Student: Which surface of this Oceanospirillum globin does the nanobody cover? Here are the starting sequences, each numbered sequentially along its chain rather than by an antibody scheme.

Target: MTTEAKQDPRPYGTEDASFQAAGGEEGIKKLVDAFYKAMDTLPEAKRIRDMHDADLTVSADKLYRFLCGWLGGPTLFREKYGPIAIPRAHAHLDIGIAERDAWLLCMKEALKDQDYADDFKEYLMAQLFRPAEFCRTRD

Nanobody: QVQLVESGGGLVQAGGSLRLSCAASGFTDDLNFSYWYRQAPGKEREWVAAIFSGGRYTEYADSVKGRFTISRDNAKNTVYLQMNSLKPEDTAVYYCYVLNSKSYWGQGTQVTVSA

Folding the sequences together gives this model.
Amino acid sequence: MTTEAKQDPRPYGTEDASFQAAGGEEGIKKLVDAFYKAMDTLPEAKRIRDMHDADLTVSADKLYRFLCGWLGGPTLFREKYGPIAIPRAHAHLDIGIAERDAWLLCMKEALKDQDYADDFKEYLMAQLFRPAEFCRTRD
Amino acid sequence: QVQLVESGGGLVQAGGSLRLSCAASGFTDDLNFSYWYRQAPGKEREWVAAIFSGGRYTEYADSVKGRFTISRDNAKNTVYLQMNSLKPEDTAVYYCYVLNSKSYWGQGTQVTVSA
Repeated sequence: MTTEAKQDPRPYGTEDASFQAAGGEEGIKKLVDAFYKAMDTLPEAKRIRDMHDADLTVSADKLYRFLCGWLGGPTLFREKYGPIAIPRAHAHLDIGIAERDAWLLCMKEALKDQDYADDFKEYLMAQLFRPAEFCRTRD
Repeated sequence: QVQLVESGGGLVQAGGSLRLSCAASGFTDDLNFSYWYRQAPGKEREWVAAIFSGGRYTEYADSVKGRFTISRDNAKNTVYLQMNSLKPEDTAVYYCYVLNSKSYWGQGTQVTVSA
């Protein structure tokens, strides 16, 4: 049995520790792919899916690049799309509690298939609550 | 079938404390978000606190931070809201809400804080 030395002793949120725990660029790309597959299939996600173009390529690239930098890895979103302004970018959308939670459910579904440590899955879901909540425009 | 049952509400004087409980049953996986919401008469329902399935990560609305504590007992599948230093403005129906495979709401428990 080959086991990579997996121990990064740094706490999540320190330097690039979260980025490495997510499997780097490759792992985050897999997570984002699974996320948008969940958005296409979960009944709860229909409203947020309808807010996206039929072709999800740009949305997936944006989320991928955002997560890389947000987890302490390379700032790929800023390099391609400029400054991150999550609340402003969503200010025109009708996003309530149900839409925020549908987004989180898509991520929870995507995480089921990732080879991530259980404590990282909990950390990631907890940390994603804030950007998801910042997108709400109504109750 | 998933069920959420709140308890612990009641009448209390300002400055007092109450502990709300939300007992959950019927869930089949461990990753969930458990929340407390509240709705005062004539107002929209507002988020109060959140706790994630492992119990180590919590979030609070600014209006309750430092006064309320959310916690969970995984053995009992129960989420708690300890409410200290209660104010009349905290008077509301408090709802347990769980995001698991889909969203689930409890029936609510009344908290009334008298001046």

Tutor: It covers a mostly helical surface, where the target's Leu104, Leu105, Met125, Ala126 and Phe129 lie among charged residues such as Asp101, Lys108 and Glu122. All the structures and binding effects here are computed, so however plausible, they remain unmeasured.

Student: Is the variant with asparagine 32 to tyrosine, in CDR1, predicted to bind better, worse or the same as the starting design?

Tutor: Better, and it becomes the working design. Asn32 only grazes the target's Lys108, and Tyr32 has no lasting contact. The binder's Arg56 even loses its salt bridge to the target's Glu122, so the contacts don't explain the gain.

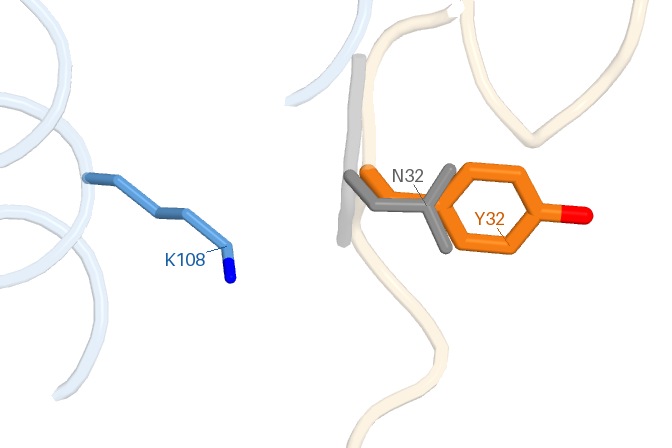
Asparagine 32 to tyrosine near Lys108, with the old side chain gray, the new one orange and target residues blue. Here and below, any dashes link polar atoms that lie close in one sampled model; the discussion ignores those that don't recur across predictions.

Student: Suppose leucine 31 to valine, also in CDR1, were present. Would we expect a poorer binder?

Tutor: Yes, a poorer one, so Leu31 stays. Leucine rests against the target's Lys108 and hydrogen-bonds to it through the backbone, while valine hardly reaches it. The binder's Asn100 also loses its backbone bond to that lysine, although Arg56 regains its salt bridge. The shorter side chain probably seats this loop less well.

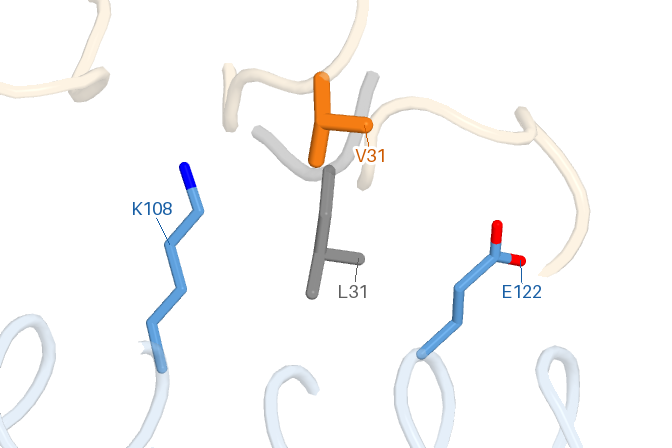
Leucine 31 to valine, with the target's Lys108 and Glu122.

Student: Is predicted binding preserved, improved or reduced following phenylalanine 33 to tyrosine in CDR1?

Tutor: Greatly reduced, and we keep Phe33. Its ring lies against the target's Met125, whereas the tyrosine variant has no reliable placement on the target. The added hydroxyl may be too bulky or too polar for this greasy spot.

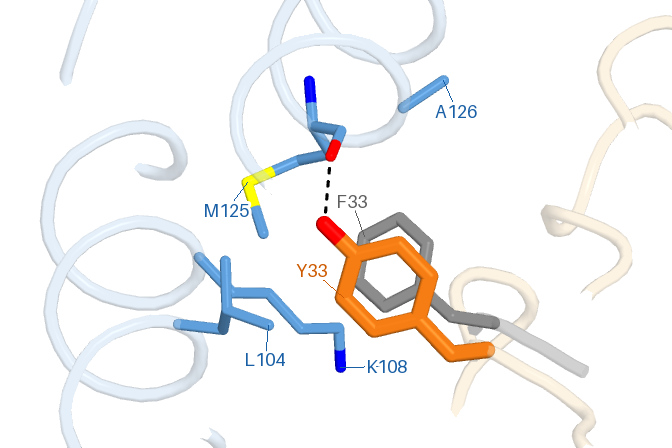
Phenylalanine 33 to tyrosine, with the target's Leu104, Lys108, Met125 and Ala126.

Student: Can aspartate 30 to serine, in CDR1, be regarded as beneficial in the model?

Tutor: No, it is inconsequential and is not kept. Neither side chain holds a steady contact, which suggests that this charge matters little. The binder's Leu31 and Phe33 gain packing on the target's Glu122 and Leu104, respectively, without a clear benefit.

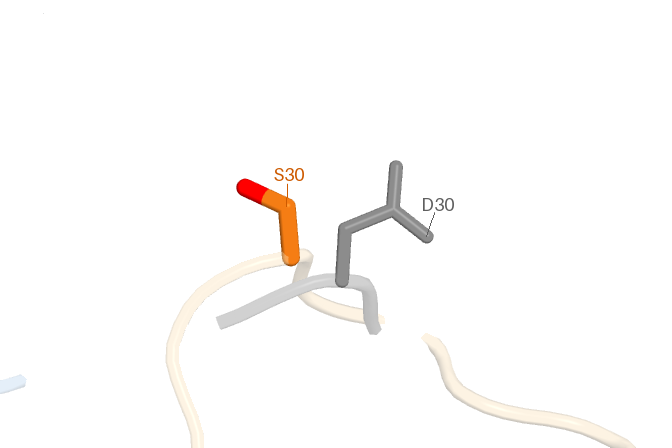
Aspartate 30 to serine, with no target residue close enough to draw.

Student: Does asparagine 100 to aspartate, in CDR3, come out better, worse or the same as the working design?

Tutor: About the same in predicted binding, so Asn100 stays. Both residues bond to the target's Lys108 through the backbone, which needs no particular side chain, and the new charge forms no salt bridge. Extra packing from the binder's Leu31 and Phe52 makes little difference.

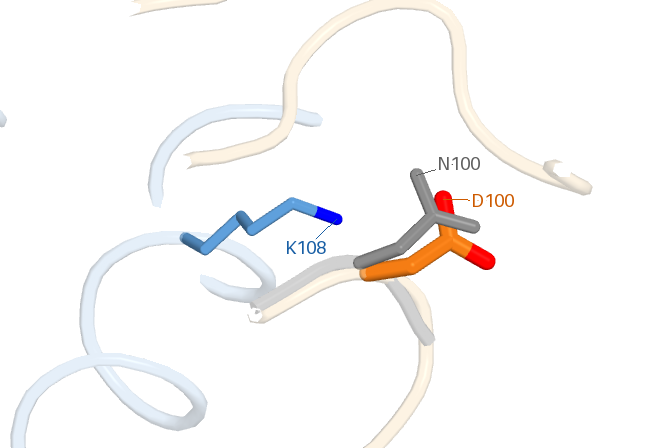
Asparagine 100 to aspartate beside the target's Lys108.

Student: Suppose we had tyrosine 57 to alanine in CDR2. Would the modelled binding be poorer?

Tutor: Yes, far poorer, so Tyr57 remains. Its ring spreads over the target's Glu122, Tyr123 and Ala126, and with alanine the binder finds no convincing position. A methyl group presumably cannot replace that broad surface.

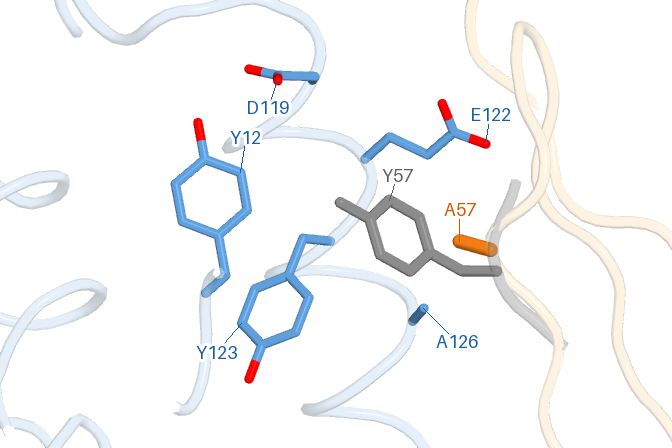
Tyrosine 57 to alanine, with target residues including Glu122, Tyr123 and Ala126.

Student: After arginine 56 to isoleucine, next door in CDR2, is predicted binding preserved, improved or reduced?

Tutor: Reduced, and Arg56 stays. In the working design it forms a salt bridge with the target's Asp119, while isoleucine merely brushes Glu122. The binder's Asn100 loses its backbone bond to the target's Lys108, and a new salt bridge from the binder's Asp62 to the target's Arg130 does not compensate. A long, positive side chain seems to suit this acidic edge.

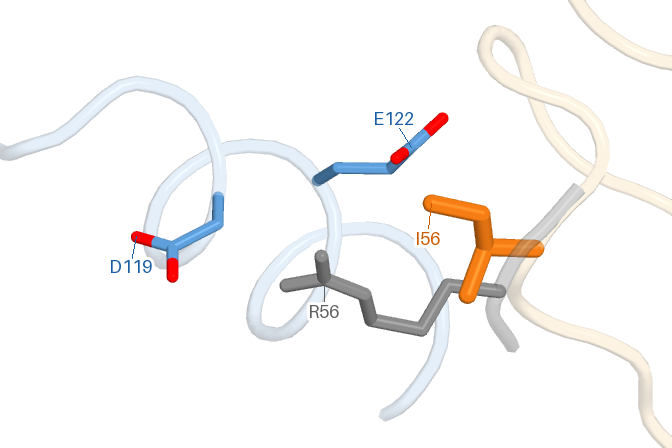
Arginine 56 to isoleucine, with the target's Asp119 and Glu122.

Student: Do the predictions count tyrosine 97 to valine, in CDR3, as beneficial?

Tutor: Yes, it is beneficial, and Val97 joins Tyr32 in the working design. Tyr97 packs against the target's Asp101 and hydrogen-bonds to it, while valine has no stable contact. However, the binder's Tyr35 now bonds to Asp101, and its Phe33 gains contact with the target's Ala126 and Phe129. Removing a large ring may let its neighbours settle more closely.

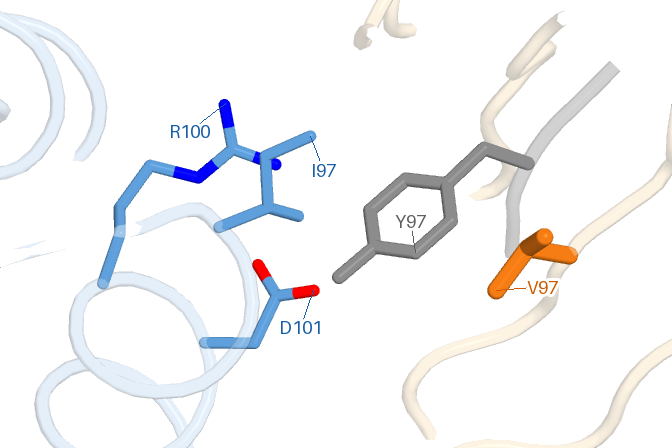
Tyrosine 97 to valine, with the target's Ile97, Arg100 and Asp101.

Student: With serine 101 to isoleucine in the binder's CDR3, is the prediction better, worse or the same?

Tutor: Far worse, so we keep Ser101. Serine only skims the target's Leu105, and the isoleucine variant has no dependable bound arrangement. A greasy side chain might seem a good match for leucine, but this branched one may crowd the site or distort the loop.

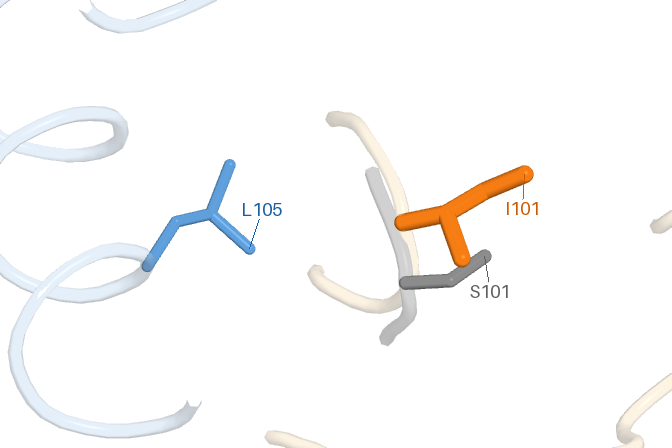
Serine 101 to isoleucine near the target's Leu105.

Student: Suppose CDR1 carried leucine 31 to glutamine. Would we expect poorer binding?

Tutor: Yes, poorer, and Leu31 stays. By now leucine packs against the target's Lys108 and Lys121. Glutamine keeps the backbone bond to Lys108 but loses that packing, and the binder's Gly54 loses its backbone bond to the target's Glu122. Taken with valine, this suggests a need for both reach and nonpolar character against the lysines' hydrocarbon stems.

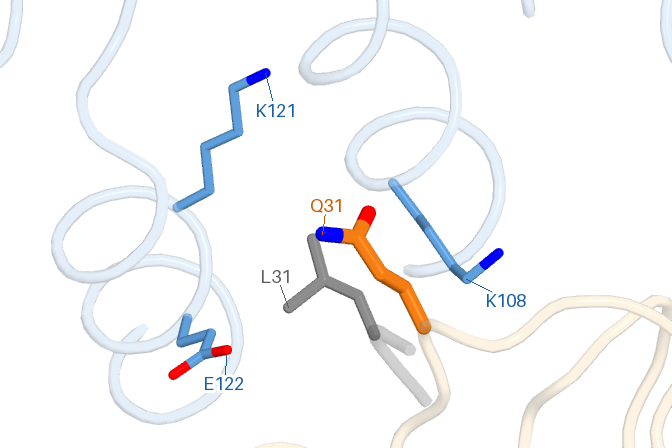
Leucine 31 to glutamine, with the target's Lys108, Lys121 and Glu122.

Student: Is modelled binding preserved, improved or reduced by alanine 50 to valine in CDR2?

Tutor: Preserved, and the working design keeps Ala50. Alanine has no steady contact here, while valine reaches the target's Phe129. There seems to be room for a slightly larger nonpolar group, but an added contact need not bring an advantage.

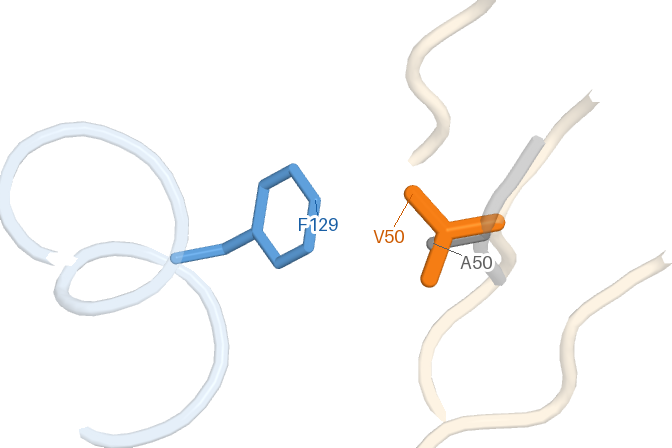
Alanine 50 to valine beside the target's Phe129.

Student: Can phenylalanine 52 to tyrosine, in CDR2, be expected to help?

Tutor: No, it is strongly detrimental in the prediction, so Phe52 remains. Phenylalanine sits against the target's Glu122, Met125 and Ala126, and tyrosine loses the Ala126 contact. That small change hardly explains so large a drop, though burying a hydroxyl without a partner could be costly.

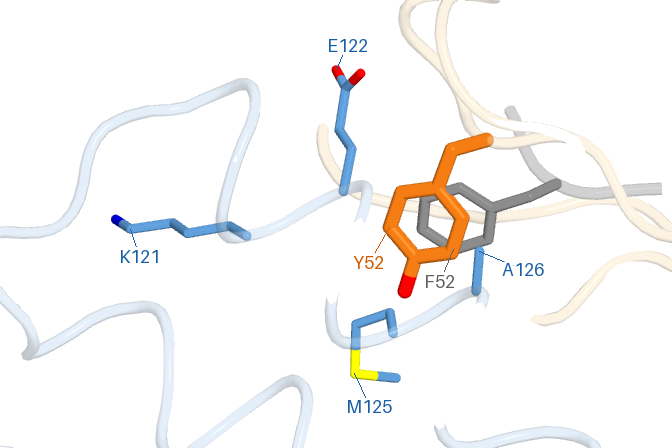
Phenylalanine 52 to tyrosine, with the target's Lys121, Glu122, Met125 and Ala126.

Student: Is a variant combining phenylalanine 33 to isoleucine with asparagine 100 to aspartate predicted to be better, worse or the same?

Tutor: Far better, and both edits enter the working design. Phe33 packs against the target's Leu104, Met125, Ala126 and Phe129, whereas Ile33 only lightly meets Leu104 and Met125. Asp100 keeps the backbone bond to the target's Lys108. Meanwhile the binder's Leu31, Tyr35 and Phe52 gain packing on the target's Met125, Arg100 and Phe129, respectively, so the surfaces may fit together better.

Aspartate alone changed little in an earlier design, but isoleucine is never tested alone, so the credit belongs to the pair.

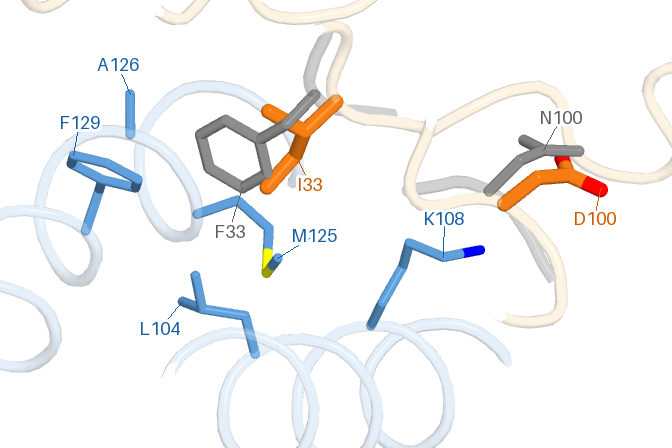
Phenylalanine 33 to isoleucine and asparagine 100 to aspartate, with the target's Leu104, Lys108, Met125, Ala126 and Phe129.

Student: Suppose isoleucine 33 to alanine and phenylalanine 52 to asparagine were both present. Would predicted binding be poorer?

Tutor: Yes, far poorer, and neither is kept. The variant has no trustworthy placement on the target. It gives up Ile33's light contacts along with Phe52's packing on the target's Glu122, Met125, Ala126 and Phe129. This probably strips too much nonpolar surface from the centre, though we cannot divide the blame between the edits.

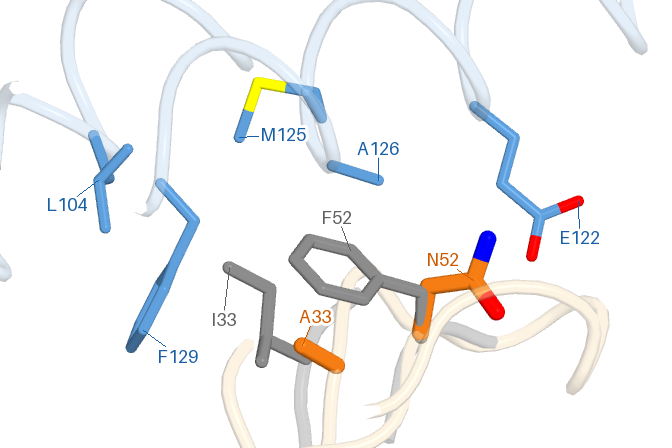
Isoleucine 33 to alanine and phenylalanine 52 to asparagine, laid onto the earlier design's pose, with the target's Leu104, Glu122, Met125, Ala126 and Phe129.

Student: Following tyrosine 57 to phenylalanine, is expected binding preserved, improved or reduced?

Tutor: Preserved, and Tyr57 stays. Both rings cover the target's Glu122, Tyr123 and Ala126. Set beside the alanine result, this suggests that the ring matters and the hydroxyl is dispensable.

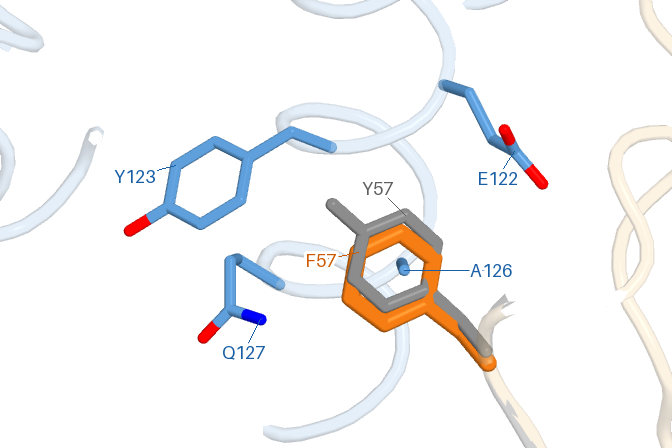
Tyrosine 57 to phenylalanine, with the target's Glu122, Tyr123, Ala126 and Gln127.

Student: Which design is best overall?

Tutor: The one carrying Tyr32, Ile33, Val97 and Asp100. It is predicted to bind far better than the start, with a confidently modelled interface.

Its sequence is: QVQLVESGGGLVQAGGSLRLSCAASGFTDDLYISYWYRQAPGKEREWVAAIFSGGRYTEYADSVKGRFTISRDNAKNTVYLQMNSLKPEDTAVYYCVVLDSKSYWGQGTQVTVSA

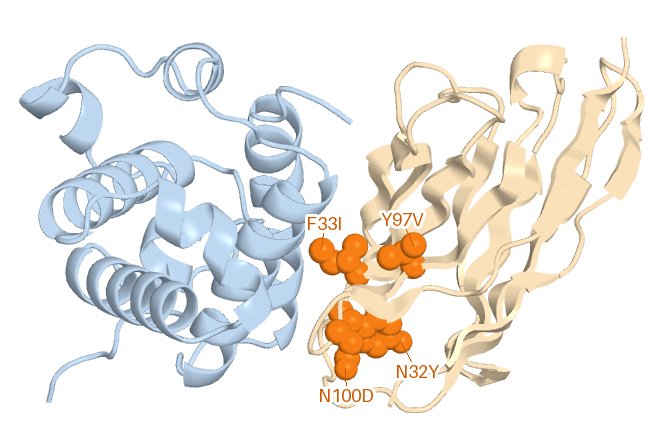
The whole final complex, with the target pale blue, the binder pale orange and side chains that differ from the start as orange spheres.

Student: So what does this target want from a binder?

Tutor: The predictions favor nonpolar cover around the target's Met125, Ala126 and Phe129, with phenylalanine at binder position 52, an aromatic ring at 57 and leucine at 31 reaching toward the target's lysines. They also favor arginine at 56 by the acidic edge, serine at 101, tyrosine at 32, the smaller valine at 97, and isoleucine at 33 together with aspartate at 100.

Other contacts in the final model are untested by edits. The binder's Tyr35 and Tyr37 hydrogen-bond to the target's Asp101, its Trp47 and Leu99 pack against Phe129 and the Leu104 region, and its Asp29 and Glu59 form salt bridges with Lys108 and Arg130, respectively.

The predictions argue against adding a hydroxyl to the ring at 33 or 52, valine or glutamine at 31, isoleucine at 56 or 101, removing the ring at 57, and shrinking 33 and 52 together.